Designing a nanobody against the Toprim domain of RecR

A tryptophan on a helix is the most distinctive residue of this site on the Toprim domain of recombination protein RecR from Paramagnetospirillum magneticum. The site also takes in a short strand and several arginines. All structures and binding effects described here are computed, and none has been measured.

Target sequence: SMLCVVEDVAGLWAMERTGSFKGRYAVLGGLLSALDGVGPEDLGIESLVARALDPAITEIILATPATVEGQTTAHYVAERLAPCNVTVSGLAHGVP

Starting nanobody: DVQLVESGGGLVQPGGSLRLSCAASGFTLSSADNGWFRQAPGKEREFIGAIDSGGGSPWYAYSEKGRFTISRDNSKNTLYLQMNSLRPEDTAVYYCAAARQEGSYYEYPAYWGQGTLVTVSS

In silico complex, binder last:
């Protein structure tokens, strides 16, 4: 099954509007931000990584916004997911 | 078993009004984020608006100046879409959807109804 990572519920509805995604959403409630002091623990990223260890999860789609914070968050999550046995998509631009 | 069932669609004349209902079973609607969508023949699915979990004010994808109003009756576990001043271009299949947190992380499956047809005859 697929899990789609979004910043907020508005992102969930934007993805559902396409009609093409069949899966569940992980709603972060924010993005990584040094300025705002929002770190990985504030977004529950450790729990997301633990969820990715469930063999029922085969793909994780990173659908954070195309902003600096969104790309930073997607990159961090993708790095944390690298040892998990899941396909990670949504990183089209090789963010730093 | 989670289910969403839309009703209230039908034929209505331009300028008329219609109230759509979405009855939820298998979960408490107020604990979910709820939305209305529509899809006209040959067009992309369109987001109408949503009401978030916890009963905040509805929000809408486009400004209708009150043509469409979303509400929720928690005692009946039912979401509503009130449509006023209907026009032929409002002809579409209308869908309700819900996203509800499940599990130990903020994980949300999304659920869809089968839709109800609204036809606005010119």
């Amino acid at each position: 099954s697929m899990l789609c990572v979004v910043e907020d519920v508005a992102g969930l509805w934007a993805m559902e509007r396409t009609g093409s995604f069949k899966g569940r959403y992980a709603v972060l409630g924010g993005l990584l931000s040094a300025l705002d002091g929002v770190g990985p623990e504030d977004l529950g990223i450790e729990s997301l990584v633990a969820r990715a260890l469930d063999p029922a999860i085969t793909e994780i789609i990173l659908a954070t916004p195309a902003t600096v914070e969104g790309q930073t968050t997607a990159h961090y999550v993708a790095e944390r997911l690298a040892p998990c046995n899941v396909t990670v998509s949504g990183l089209a631009h090789g963010v730093p | 078993d989670v289910q969403l069932v839309e009703s209230g669609g039908g034929l209505v004349q331009p300028g008329g009004s219609l109230r759509l209902s979405c009855a939820a079973s298998g979960f408490t609607l107020s604990s979910a984020d709820n939305g209305w969508f529509r899809q006209a023949p040959g067009k992309e699915r369109e987001f109408i608006g949503a009401i978030d979990s916890g009963g905040g004010s509805p929000w809408y994808a486009y400004s209708e100046k009150g043509r469409f109003t979303i509400s929720r009756d928690n005692s009946k576990n039912t979401l509503y879409l009130q449509m006023n001043s209907l026009r032929p271009e409002d002809t579409a299949v209308y869908y309700c959807a819900a996203a509800r947190q499940e599990g130990s992380y903020y994980e949300y499956p999304a659920y869809w109804g089968q839709g109800t047809l609204v036809t606005v005859s010119s």

Residues are numbered sequentially along each chain, not by an antibody scheme. In the starting model, the tryptophan, target Trp13, lies against binder Phe37, Phe47, Ala50, Trp59, Ala97 and Ala99. The binder's CDR3 runs along the target strand, with Tyr106 and Tyr108 making backbone hydrogen bonds to target Val27 and Tyr25. Binder Glu102 and Glu107 form salt bridges with target Arg24 and Arg51, respectively.

Every replacement is in the binder. Each design is made from and compared with the reference, meaning the best design so far.

1. D33R in CDR1, together with Y105F and Y108W in CDR3, makes predicted binding much weaker. In the reference, Asp33 rests on target Val9, Tyr105 on target Ala26, Ser47 and Leu48, and Tyr108 on target Val27. The new design has no reliable pose, so the charge reversal, the lost hydroxyl and the larger ring cannot be judged separately.

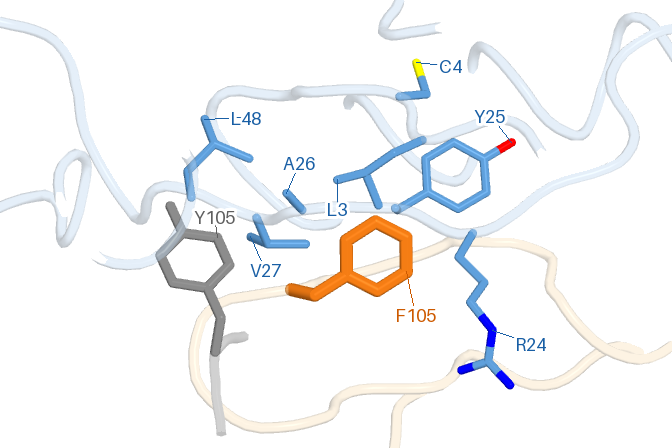
Y105F overlaid on the reference pose near target Ala26, Val27 and Leu48, with the old side chain gray, the new one orange and the target's residues blue. Here and below, any dashes link polar atoms that lie close in one sampled model; only those that persist from model to model count as bonds in the text.

2. With Y105K, Y106R and Y108F, predicted affinity decreases sharply. All three tyrosines lie along the target strand in the reference, and without them the nanobody cannot be placed with confidence. Added positive charge near target Arg24 and Arg51 could be unfavorable, but lost tyrosine packing is just as plausible.

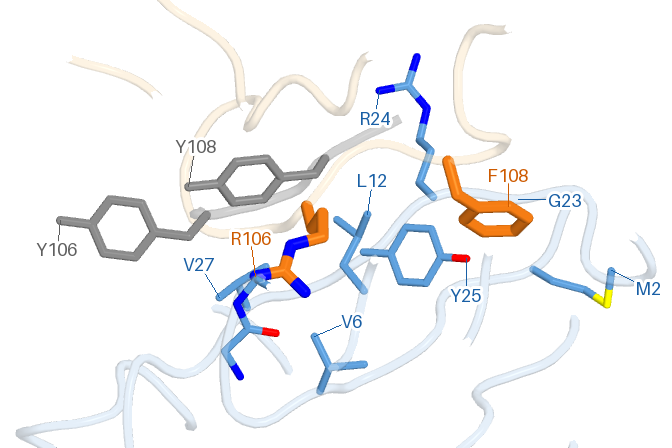
Y108F and Y106R overlaid on the reference pose, with target Val9, Leu12, Arg24, Tyr25 and Val27.

3. Combining D33N, A99D and E102D gives far weaker predicted binding, and no dependable pose. Ala99 normally sits against target Leu12 and Trp13, a nonpolar spot where a carboxylate would probably be costly to bury. Shortening Glu102 may also strain its salt bridge to target Arg24, and the effect of Asn33 beside target Val9 is unknown.

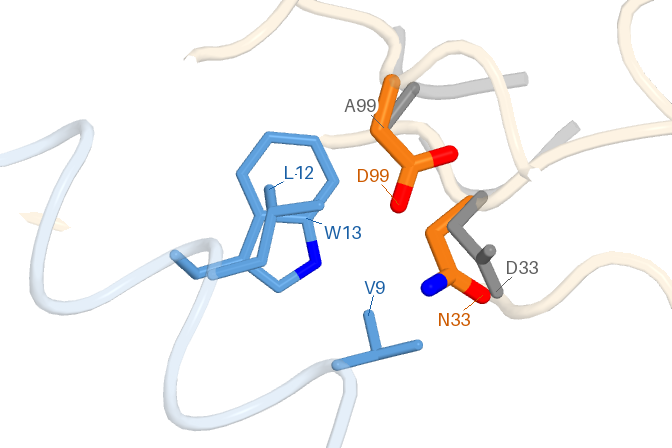
D33N and A99D overlaid on the reference pose beside target Val9, Leu12 and Trp13.

4. E102A alone causes a large decrease in predicted affinity. Alanine cannot make the salt bridge that Glu102 forms with target Arg24, and the binding mode becomes uncertain. Since nothing else changes, this suggests that the charge pair helps hold CDR3 on the target.

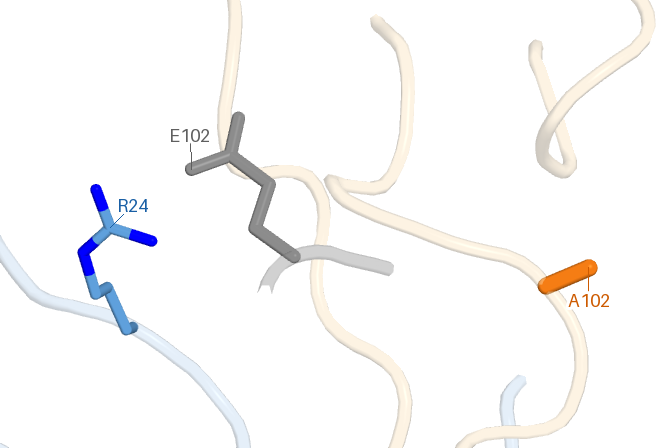
E102A overlaid on the reference pose next to target Arg24.

5. Predicted binding is much weaker with Y108Q. Tyr108 bonds through its backbone to target Tyr25 and leans on target Val27. Glutamine could in principle keep that backbone bond, yet no convincing pose emerges. The likely loss is the broad, rigid ring, which a flexible polar side chain imitates poorly.

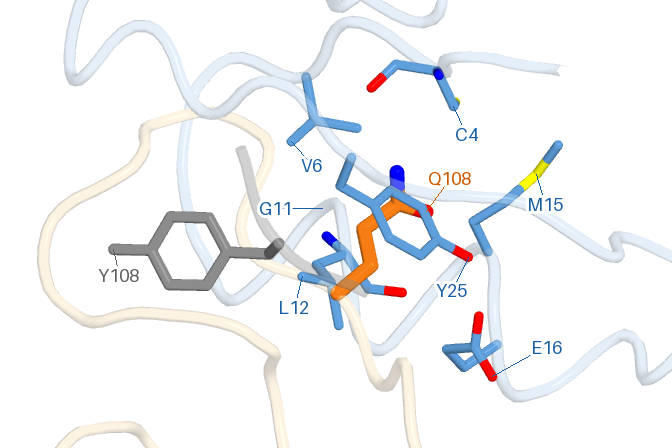
Y108Q overlaid on the reference pose among target Leu12, Met15, Glu16 and Tyr25.

6. Y108F by itself decreases predicted affinity, though less severely than glutamine does. Phenylalanine keeps a ring that could cover target Val27, but the pose is again uncertain. The hydroxyl therefore seems to matter too. The reference contacts do not explain why, since the hydrogen bond to target Tyr25 uses only the backbone.

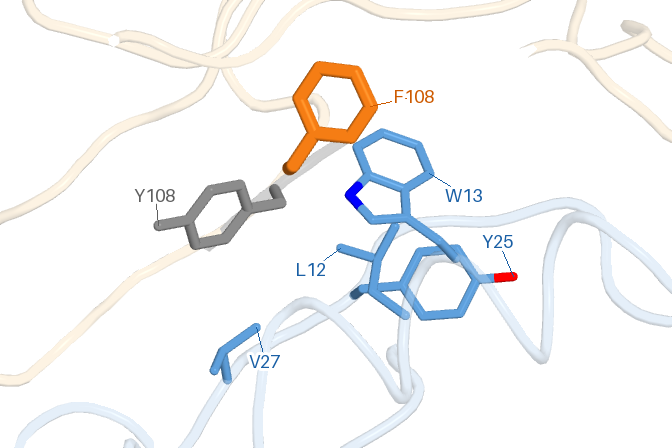
Y108F with target Leu12, Trp13, Tyr25 and Val27.

7. G35V in CDR1 comes with Y106V and P109D in CDR3, and predicted affinity increases. Val35 presses on target Trp13, which glycine only grazed. Val106, a residue type well suited to strands, keeps the backbone bond to target Val27 and adds packing against target Ala26 and Ser47. Asp109 stays against target Arg24, as proline did, and adds a salt bridge to it. Elsewhere, binder Ala110 and Trp112 reach target Trp13, while binder Trp59 leaves target Ala10. No single replacement can take the credit, and all three pass into the new reference.

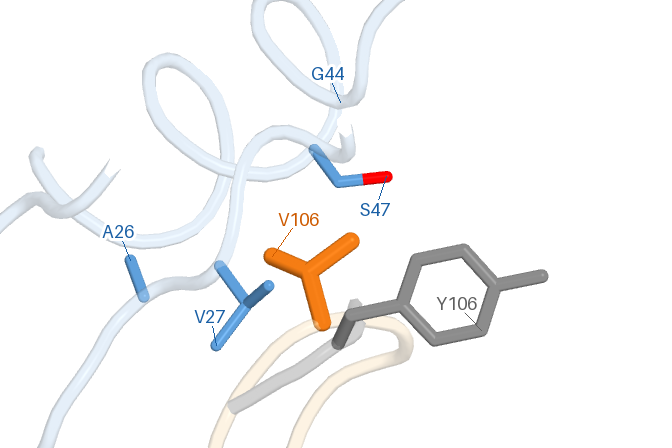
Y106V with target Ala26, Val27, Gly44 and Ser47.

8. The reversion V35G makes predicted binding much stronger. Position 35 again hardly reaches target Trp13, and binder Ala110 and Trp112 lose touch with that ring, while binder Trp59 gains contact with it. Valine probably crowds the space the tryptophan occupies, so the previous gain appears to have come in spite of it. This design becomes the reference, carrying only Y106V and P109D.

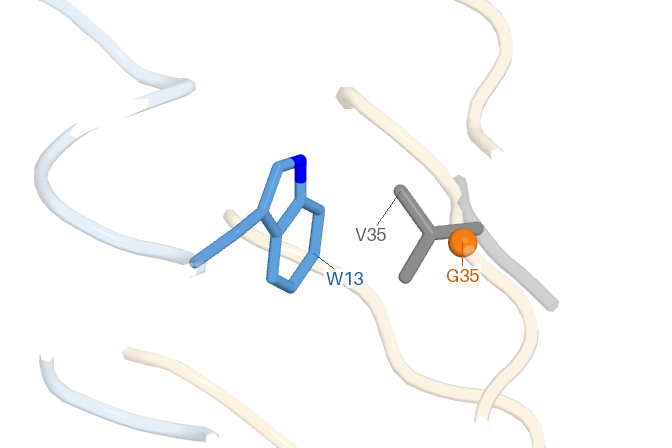
V35G beside target Trp13.

9. After E107D, predicted affinity decreases greatly. In the reference, Glu107 forms salt bridges with target Arg24 and Arg51 and lies against target Leu3. Aspartate keeps those bridges, but its packing moves from Leu3 to Arg24. Charge alone is evidently not enough, and glutamate's extra methylene may supply both nonpolar contact and a more comfortable reach.

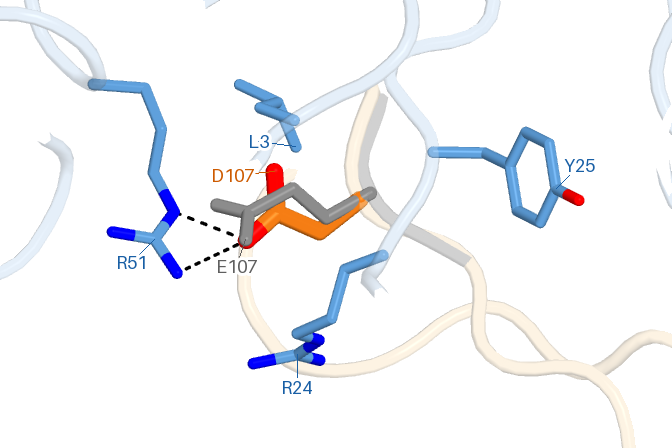
E107D with target Leu3, Arg24, Tyr25 and Arg51.

10. Restoring proline with D109P leaves predicted binding far weaker. Position 109 loses its packing and salt bridge with target Arg24 and finds no lasting partner. The nanobody also shifts: binder Tyr105 settles on target Ala26, Ser47 and Leu48, while binder Ala99 leaves target Leu12 and Trp13, and binder Phe37 leaves target Arg17. From this design alone, either the missing charge or proline's restricted backbone could be responsible.

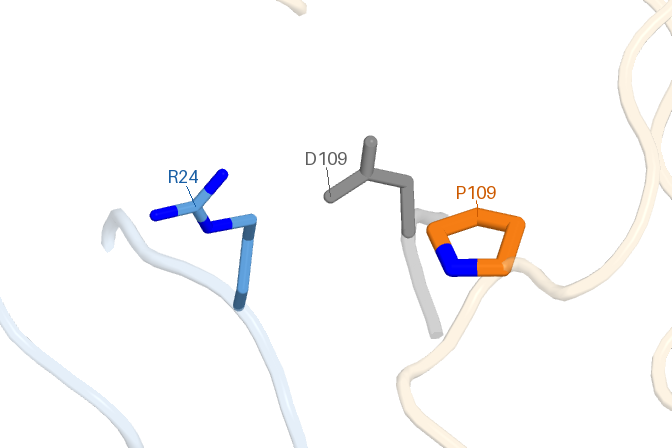
D109P beside target Arg24.

11. D109E leaves predicted affinity essentially unchanged. Glutamate lies against target Arg24 and pairs with its charge, just as aspartate does. Side-chain length seems to matter much less here than at binder position 107. The reference keeps Asp109.

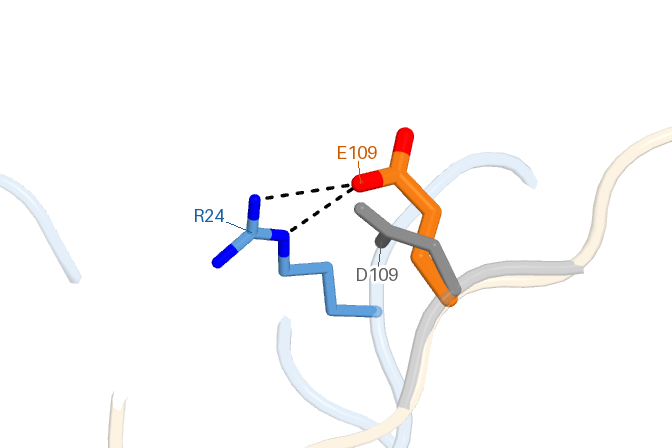
D109E with target Arg24.

12. E107R brings a steep decrease in predicted affinity. It puts a positive side chain where Glu107 bridged target Arg24 and Arg51, and the model no longer yields a trustworthy complex. Repulsion is a reasonable explanation. Taken with E107D, it suggests that this position needs glutamate's length as well as its charge.

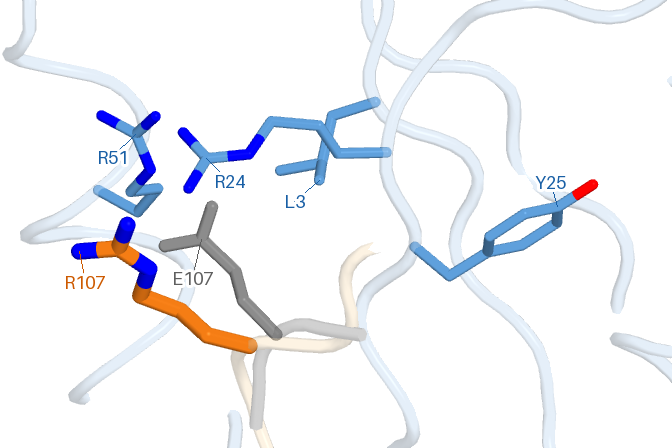
E107R overlaid on the reference pose near target Leu3, Arg24, Tyr25 and Arg51.

13. With N34G in CDR1, predicted binding stays about the same. Asparagine and glycine both make only glancing contact with target Trp13, so there is little to lose at the interface. Binder Ala50 gains contact with that ring to no clear benefit, and the replacement is not kept.

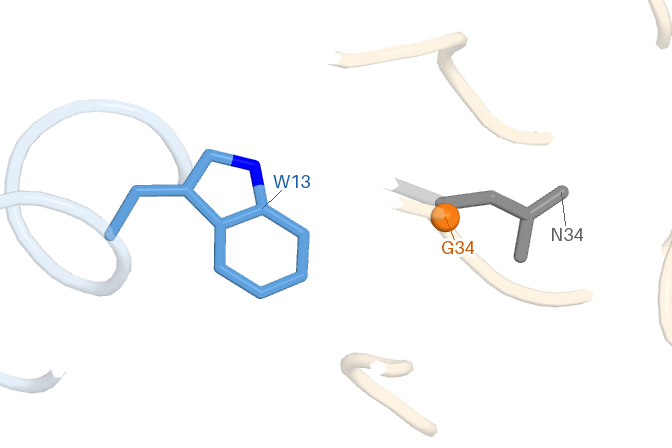
N34G near target Trp13.

14. D109T makes no appreciable difference to predicted affinity. Threonine gives up the salt bridge and only brushes target Arg24, so that bridge appears dispensable. This favors the backbone explanation for D109P: proline may prevent CDR3 from taking a shape that the other residues allow. The reference is unchanged.

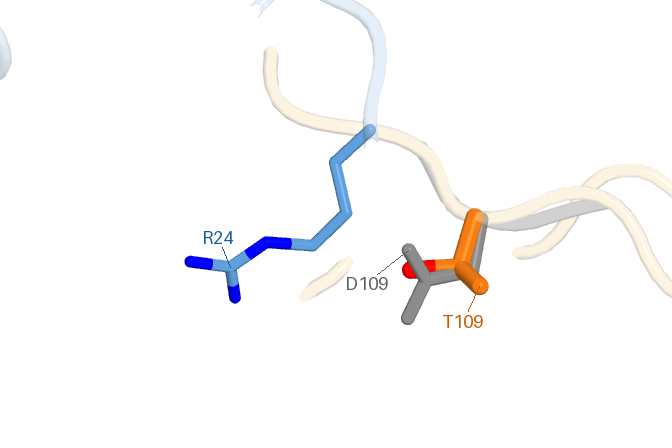
D109T next to target Arg24.

15. Predicted binding becomes much weaker with A110H. Alanine simply rests on target Glu16, whereas histidine also hydrogen bonds to it and reaches target Tyr25. However, binder Phe37, Trp59 and Asp109 lose their packing on target Arg17, Trp13 and Arg24, respectively. The larger side chain may act as a wedge, gaining local contacts at the expense of the wider fit.

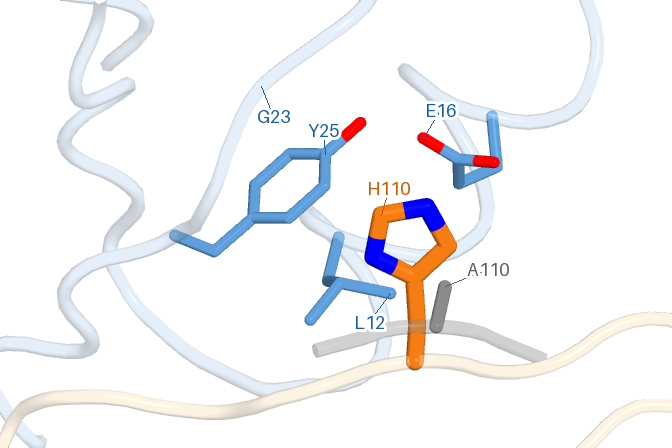
A110H with target Leu12, Glu16, Gly23 and Tyr25.

16. D33E, N34T and V106R together leave predicted affinity about level. Glu33 stays on target Val9, and Thr34 remains marginal to target Trp13. Arg106 keeps the backbone bond to target Val27, trades valine's packing on target Gly44 and Ser47 for Val27 and Leu43, and hydrogen bonds to the target backbone at Leu28 and Leu43. Binder Tyr105 picks up target Ala26 and Leu43, and binder Arg45 packs against target Arg17, but binder Trp59 and Tyr108 lose target Trp13 and Val9, respectively. Gains and losses may cancel, and none of these replacements is carried forward.

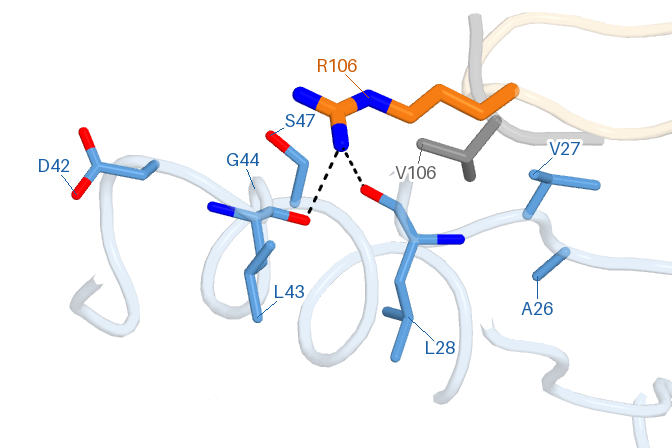
V106R with target Val27, Leu28, Leu43, Gly44 and Ser47.

17. D109R makes predicted binding stronger, and this design becomes the reference. The salt bridge to target Arg24 gives way to a positive charge close to that same arginine, which would ordinarily be unfavorable. The contacts do not explain the gain, although it agrees with D109T in suggesting that position 109 does not need an acid.

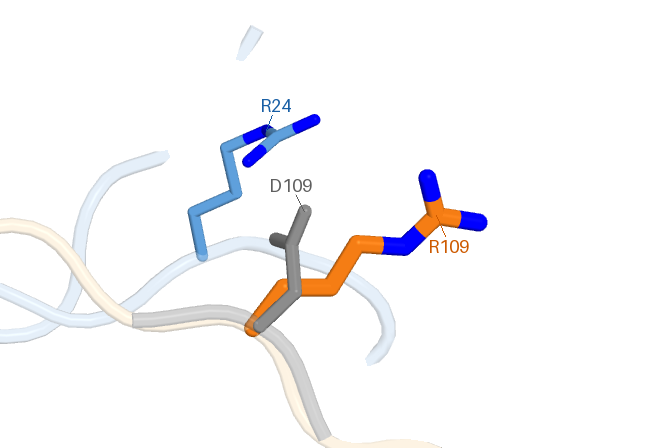
D109R beside target Arg24.

The best design overall is design 17. It differs from the start by Y106V and P109R, its predicted binding is much stronger, and its interface is modelled with confidence.

Final nanobody: DVQLVESGGGLVQPGGSLRLSCAASGFTLSSADNGWFRQAPGKEREFIGAIDSGGGSPWYAYSEKGRFTISRDNSKNTLYLQMNSLRPEDTAVYYCAAARQEGSYVEYRAYWGQGTLVTVSS

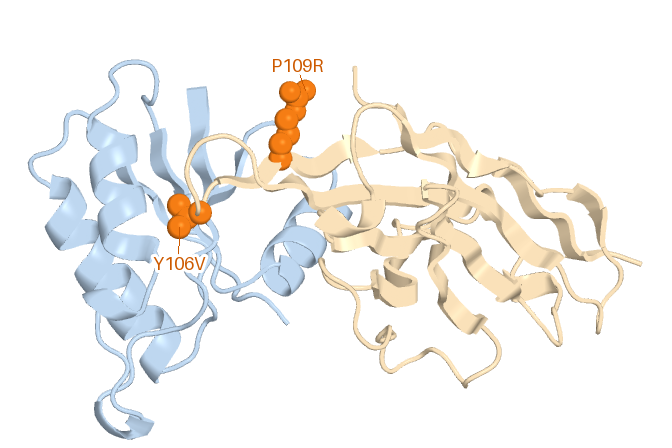
The final complex, with the target pale blue, the binder pale orange and the side chains from Y106V and P109R as orange spheres.

The predictions favor a binder that surrounds target Trp13 without crowding it. Binder Phe37, Phe47 and Trp59 supply the aromatic walls, while Gly35, Ala97 and Ala99 leave room. Of these, only position 35 is tested alone, and glycine is strongly preferred to valine. Along the same helix, binder Ala110 and Trp112 meet target Glu16, and binder Glu44 pairs with target Arg17.

Along the target strand, they favor a CDR3 with Glu102 facing target Arg24, Glu107 spanning target Arg24 and Arg51, and Tyr108 lying against target Val9, Leu12 and Val27. Binder position 106 keeps its backbone bond as tyrosine, valine or arginine, and valine's own contribution is not isolated. Position 109 accepts varied polar side chains, with arginine the best of those tried.

The things to avoid in the binder, according to the predictions, are proline at 109, added bulk at 35 or 110, loss of the acid at 102, a shorter or positive side chain at 107, and even a conservative replacement of Tyr108.